Side-chain substitutions in a minibinder against an ATP synthase subunit

The target is a bacterial ATP synthase F1 complex delta/epsilon subunit N-terminal domain-containing protein.

Target sequence: MNNPANFVVVVRNKDKVLYKGPAFAITSINDKGIFDVLPQHESFISLIKEKIVVHPTPRTNQEFLIDNGIVRVHKDKVYAYVNFKS

Starting sequence of the 94-residue minibinder: SKSVFEVADEFLKFANEVEPEEVEADEDGEEGEKGFEAVYYLFQIIQAMGNDNKEAIKLIVKHLAKVDKNPKGYRKTVREFVKEMRKLARKEAQ

Predicted structure:
Amino acid sequence: MNNPANFVVVVRNKDKVLYKGPAFAITSINDKGIFDVLPQHESFISLIKEKIVVHPTPRTNQEFLIDNGIVRVHKDKVYAYVNFKS
Amino acid sequence: SKSVFEVADEFLKFANEVEPEEVEADEDGEEGEKGFEAVYYLFQIIQAMGNDNKEAIKLIVKHLAKVDKNPKGYRKTVREFVKEMRKLARKEAQ
């Protein structure tokens, strides 16, 4: 069962890891609106707000409500660093 | 809450105390605690500059690209980044 290439997503705050594992995509919100990050995305950094949604499979997701955060995409790895309160 | 100048001072101290290889991702692309700590300083700087500050975001992207291209020069890259970020902060205060 070869799966097409997926990227690995880590969502964490300063204290702990909230999600770590493969995913099909993430969805979040920046100053331009809702956006998705898919595999094979080139280097990308964005400030995010309101929420980040990890899609581990096509039919599942995990939603993290946030105050703000920063997402970094590099070489099919996604690191989302989030805060729940300011 | 910390000002951009306070966070910049802490980031410089961090950069002088770590070895460049401690902030690099490992063979599987995973960051260790020092790699995460390094990125968290960048997050604190953006919070201090304003989350929608496009010029600050450009400096952070440039910084990360420079680190990726020359990891052994990490300390110098951080010093240059902090210098540019401080300049931006002073300009925006005027």

All structures and outcomes here are predicted and scored by computer, not measured in an experiment.

The first variant makes the substitution Gln47Arg in the binder's second helix, where the glutamine only grazes target Asn68 and Asn83. Computed binding goes up. Arg47 forms a salt bridge with target Asp67 and a hydrogen bond to the backbone of target Phe84, so its length and positive charge probably suit this site. The binder also shifts, bringing its Phe43 against target Tyr81 and Val82 while giving up some other contacts. Arg47 is carried forward.

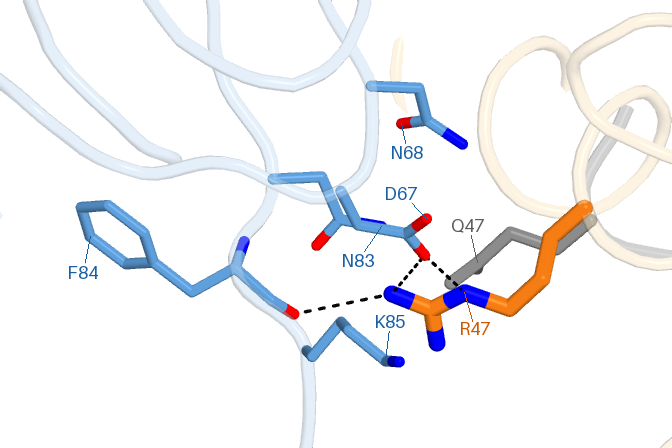
Gln47Arg near target Asp67, Asn83 and Phe84, with the old binder laid onto the new pose, the old side chain gray, the new one orange and target residues blue. In every panel, a dashed line is a polar contact in that particular model; some don't hold up in repeat predictions, and the text doesn't count them.

Phe36Val changes a second-helix residue that rests against target Arg12 and Tyr81. Computed binding stays about level with the best design so far. Valine still reaches Tyr81 but not Arg12, and binder Arg47 and Asn51 lose hydrogen bonds to the target backbone. A large ring appears dispensable here, though with no gain from valine, Phe36 stays.

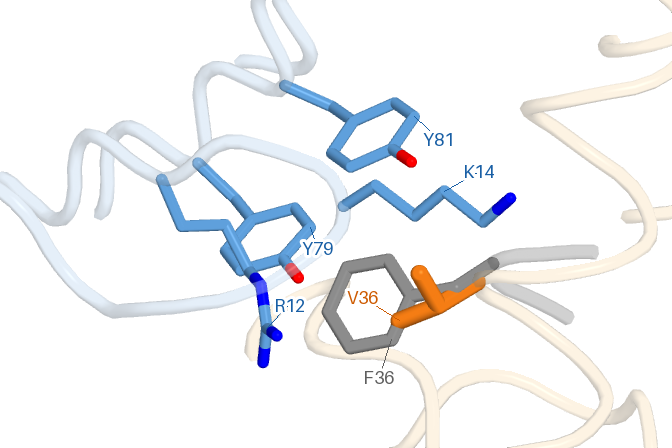
Phe36Val with target Arg12, Lys14, Tyr79 and Tyr81.

In the binder's third helix, Ile60Leu alters a side chain that lies against target Leu47. The variant is far inferior by the score, and the prediction cannot place it reliably on the target. Leucine has the same size and much the same hydrophobicity as isoleucine but branches one carbon farther from the backbone, which suggests that shape matters here.

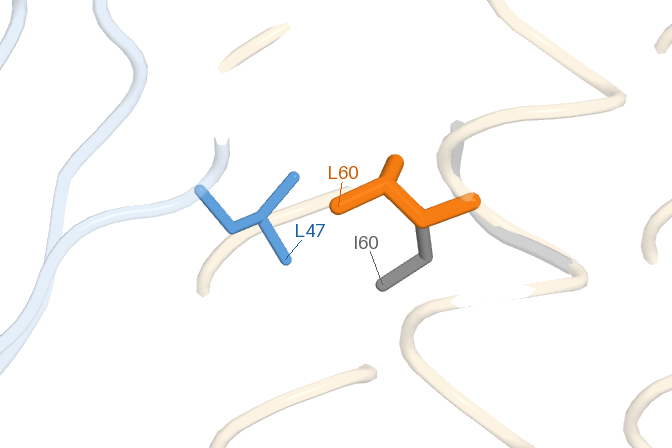
Ile60Leu beside target Leu47, with the variant laid onto the earlier design's pose.

Ile60Phe puts an aromatic ring at that same contact with target Leu47. Computed binding goes down sharply, again without a dependable bound arrangement to inspect. Taken with the leucine result, this suggests that hydrophobicity alone is not enough. Isoleucine may fit the target better, or it may better support the binder's own helix packing. Ile60 is retained.

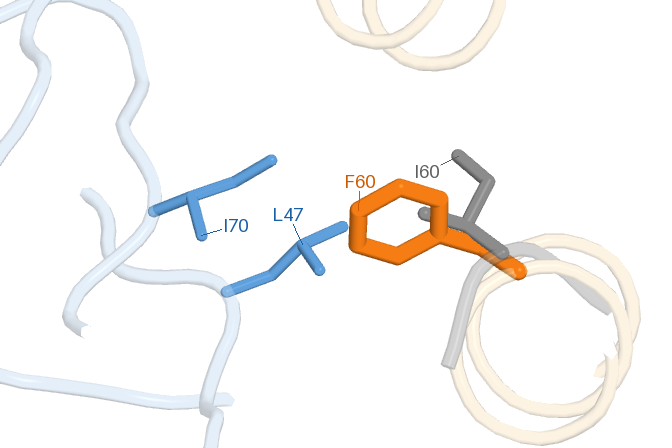
Ile60Phe beside target Leu47 and Ile70, with the variant laid onto the earlier design's pose.

Glu31Leu falls in the binder loop before the second helix. The glutamate forms a salt bridge with target Arg72 and meets target Tyr81 through both packing and a backbone hydrogen bond. This variant is superior by the score. Leu31 keeps only the packing against Tyr81, so the contacts alone do not explain the gain. Possibly a nonpolar side chain suits the tyrosine ring better than a carboxylate, which is costly to shield from water. Leu31 joins Arg47 in the best design so far.

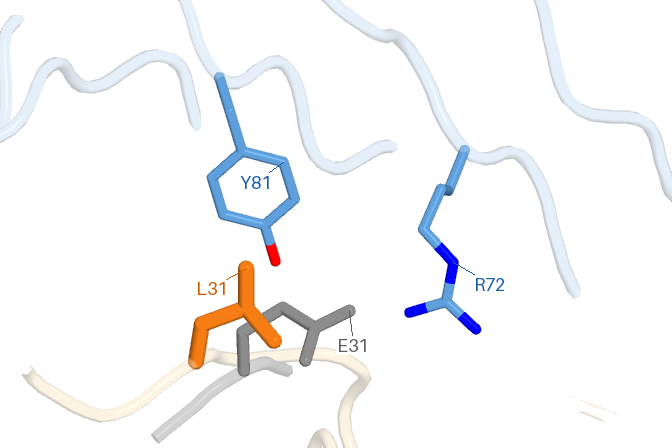
Glu31Leu with target Arg72 and Tyr81.

Arg47Phe replaces the binder arginine that pairs with target Asp67 and hydrogen bonds to the backbone of target Phe84. Computed binding goes down a long way. The phenylalanine finds no lasting partner, binder Phe43 and Ile46 lose their packing against target Asn68, and binder Asn51 loses its bond to the Asp67 backbone. The ring offers neither charge nor a hydrogen bond donor, and the wider losses suggest that arginine helps seat this end of the helix.

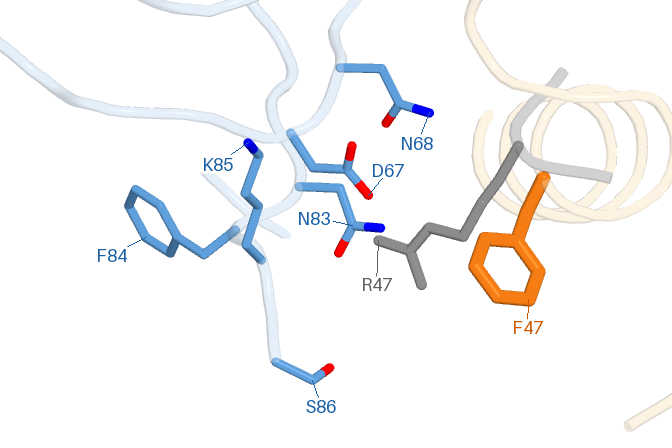
Arg47Phe with target Asp67, Asn68, Asn83 and Phe84.

Phe43Tyr adds a hydroxyl to a second-helix ring nestled among target Asn68, Gly69, Ile70, Tyr81, Val82 and Asn83. The variant is inferior by the score. Tyrosine touches Asn68 and Asn83 but loses the rest of the patch. The site probably has little room for a longer side chain, or no good partner for a buried hydroxyl, and the substitution is dropped.

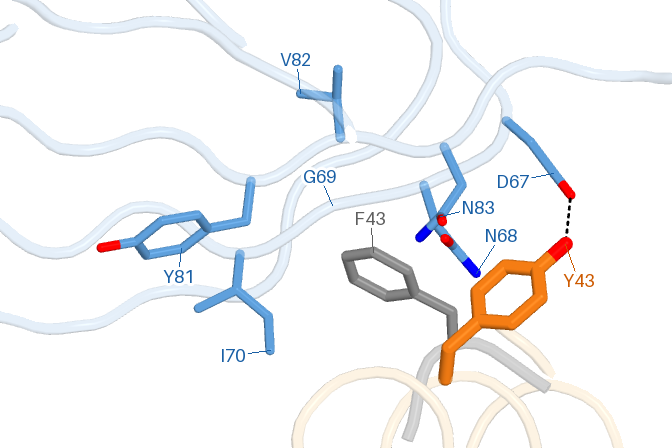
Phe43Tyr among target Asn68, Gly69, Ile70, Tyr81, Val82 and Asn83.

With Arg47Met, a flexible, uncharged side chain takes the place of the arginine that engages target Asp67 and Phe84. Computed binding goes down steeply, and the binder's placement becomes too uncertain for its contacts to be read. Methionine preserves much of arginine's reach, so the likely deficit is the charged, hydrogen-bonding tip.

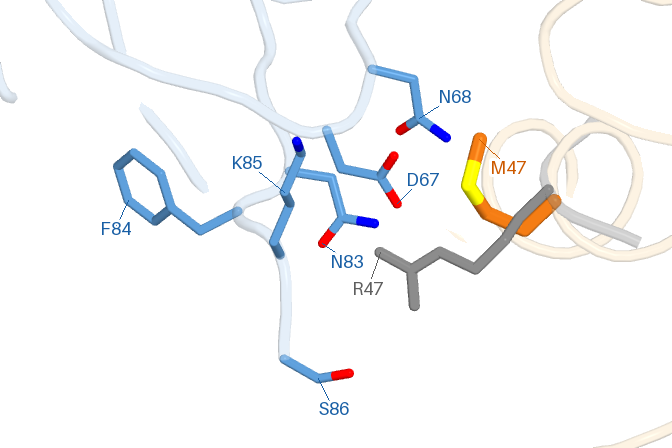
Arg47Met near target Asp67, Asn83 and Phe84, with the variant laid onto the earlier design's pose.

Arg47Leu exchanges the same partner of target Asp67 and Phe84 for a shorter, branched side chain. It is far inferior by the score and yields no trustworthy model of the complex. Aromatic, flexible and branched nonpolar residues all fall well below arginine, consistent with a site that needs polar partners for its carboxylate and backbone. Arg47 remains.

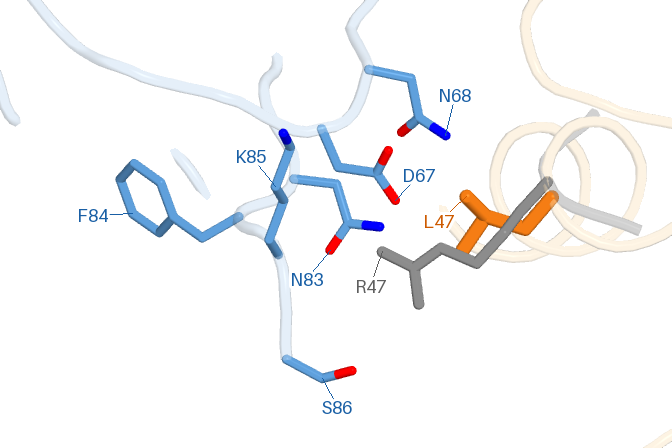
Arg47Leu near target Asp67, Asn83 and Phe84, with the variant laid onto the earlier design's pose.

Ala25Gly removes the methyl group of a binder loop residue that just brushes target Arg72. Computed binding is essentially unchanged. Glycine makes no consistent contact, while binder Asp28 gains packing against target Lys77 and binder Glu30 loses a salt bridge with target Lys20. The methyl group probably contributes little, and the substitution is not kept.

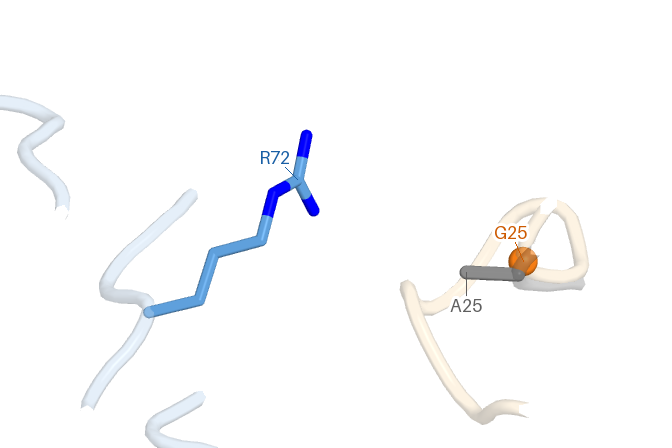
Ala25Gly beside target Arg72.

Ala25Gln places a longer, polar side chain at the same glancing contact with target Arg72. The variant is about equal by the score. Glutamine does lie against Arg72, and binder Glu30 gains a salt bridge with target Arg12 while losing its packing against target Tyr79. An added contact need not raise predicted binding, perhaps because a flexible loop trades one interaction for another. Ala25 stays.

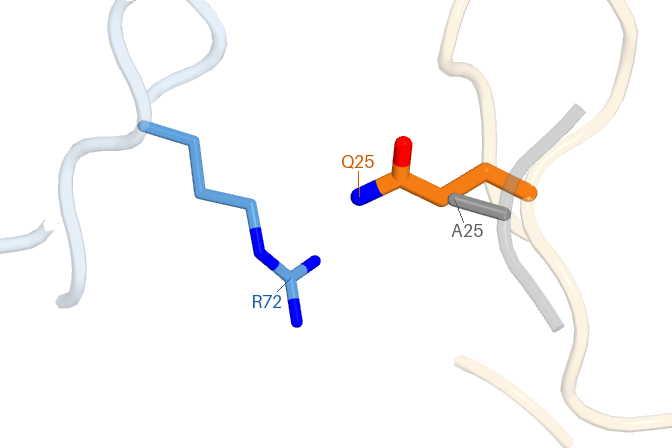
Ala25Gln beside target Arg72.

Farther along that loop, Asp28Phe replaces a residue that has a salt bridge with target Lys77 and a backbone hydrogen bond to target Tyr79. Computed binding holds roughly steady. The backbone bond survives and the salt bridge disappears. That charge pair seems to be worth little, as is common when water competes for both partners. The best design so far keeps Asp28.

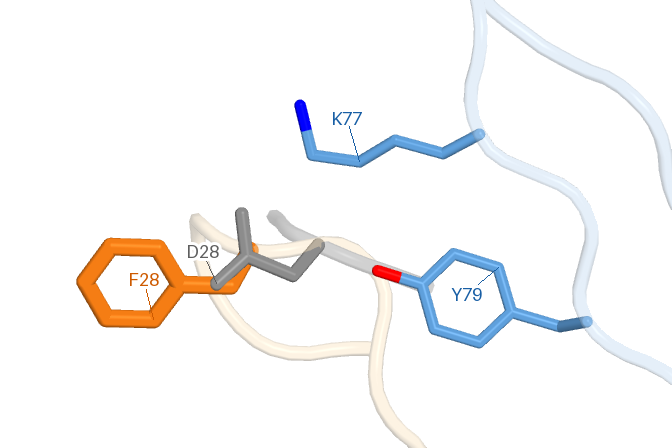
Asp28Phe with target Lys77 and Tyr79.

Tyr40Thr shortens a second-helix side chain that makes only faint contact with target Asn83. By the score, there is little difference. Threonine has no persistent contact with the target; elsewhere, binder Glu30 pairs with target Arg12 and binder Ile46 leaves target Asn68. The tyrosine appears to carry little of the interface in this design, and it is left in place.

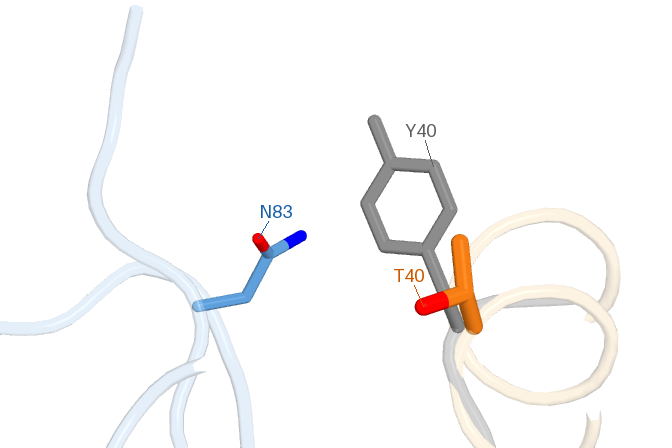
Tyr40Thr beside target Asn83.

Phe36Tyr adds a hydroxyl to a binder ring that, in the best design so far, touches target Asn13, Lys14 and Tyr81. Computed binding hardly moves. Like valine before it, tyrosine keeps only the contact with Tyr81. Both results suggest that this position tolerates different side chains and that its other contacts add little. Phe36 is kept.

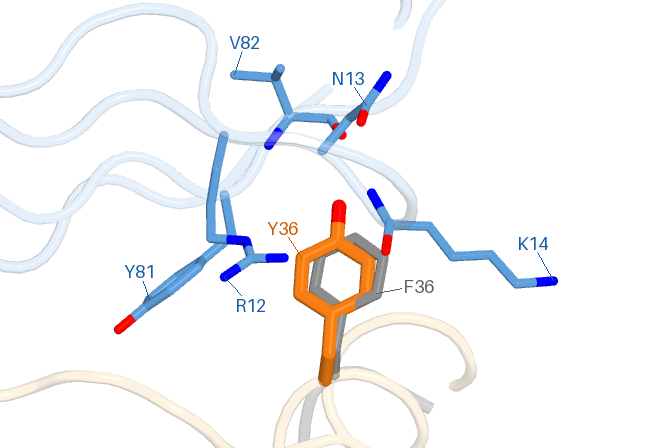
Phe36Tyr with target Arg12, Asn13, Lys14, Tyr81 and Val82.

Phe43Leu puts a smaller, aliphatic side chain where the binder's ring spans target Asn68 to Ile70 and Tyr81 to Asn83. Computed binding goes up by a large margin. Leu43 sits against target Asn68, Gly69, Ile70 and Asn83 and adds a backbone hydrogen bond to Asn68. As the longer tyrosine lowers computed binding, a plausible reading is that less bulk lets the helix settle better against the target strands.

Contacts also change farther away. Binder Leu31 gains a backbone hydrogen bond to target Tyr81, and binder Asp28 and Tyr40 now lean on target Lys77 and Lys14, respectively. Binder Asp28 and Gly29 lose backbone hydrogen bonds, and binder Glu30 loses its salt bridge with target Lys20. Leu43 is carried forward.

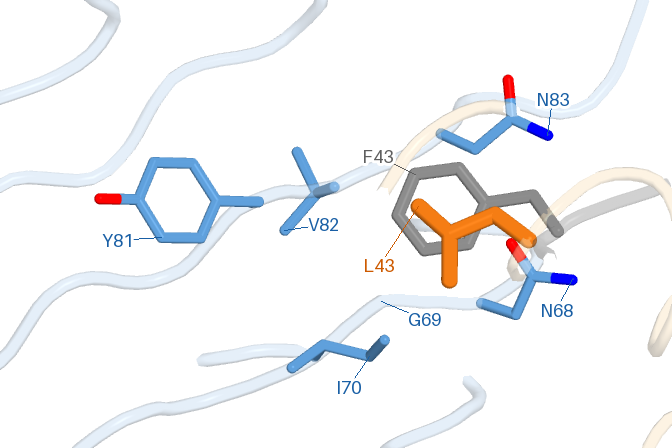
Phe43Leu among target Asn68, Gly69, Ile70, Tyr81, Val82 and Asn83.

Ala48Leu enlarges a second-helix residue that has no regular contact with the target. Computed binding is about the same, and leucine does not engage the target either. Successive residues in a helix point about 100 degrees apart, so this side chain probably faces away from the surface that binder Arg47 reaches. Ala48 stays.

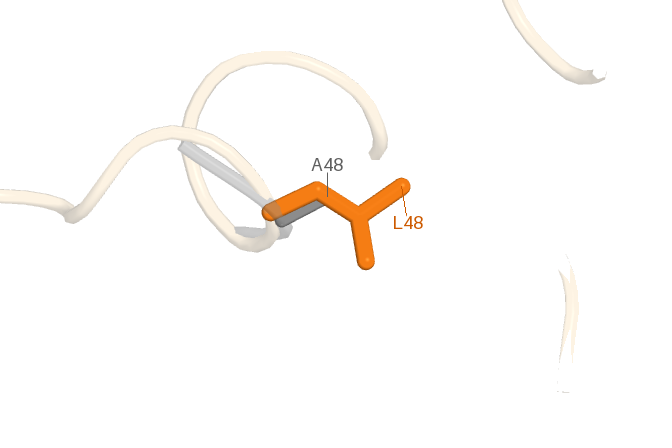
Ala48Leu, with no target residue close enough to be drawn.

The best design overall combines Gln47Arg, Glu31Leu and Phe43Leu. It is far superior to the starting design by the score, and its interface is predicted with confidence.

Final sequence: SKSVFEVADEFLKFANEVEPEEVEADEDGELGEKGFEAVYYLLQIIRAMGNDNKEAIKLIVKHLAKVDKNPKGYRKTVREFVKEMRKLARKEAQ

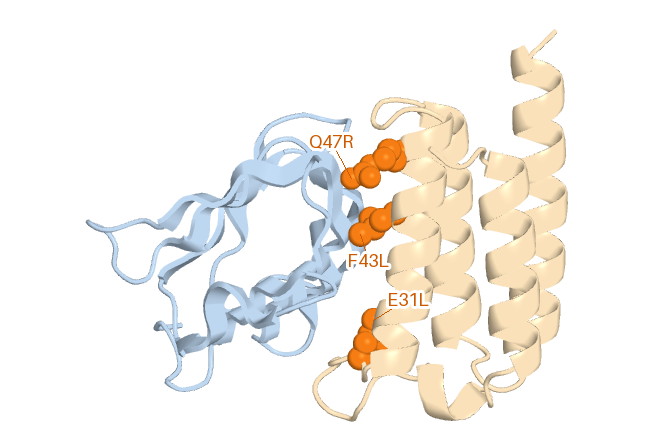
The whole final complex, with the target pale blue, the binder pale orange and the side chains that differ from the start shown as orange spheres.

The predictions favor a binder that sets well-fitted nonpolar side chains against the target's strands, with a charged anchor beside them. At binder position 43 they favor leucine, lying against target Asn68, Gly69, Ile70 and Asn83. At binder position 47 they favor arginine, which reaches target Asp67, Asn83 and the backbone of Phe84. Binder position 60 does best with isoleucine against target Leu47, and binder position 31 does better with leucine than glutamate against target Tyr81.

The choices to avoid, by the same predictions, are nonpolar residues at binder position 47, leucine or phenylalanine at 60, and the aromatic rings tried at 43, especially tyrosine. Binder positions 25, 28, 36, 40 and 48 accept the substitutions tried with little effect. Computed binding depends most on side-chain shape at binder positions 43 and 60 and on a positively charged hydrogen bond donor at 47.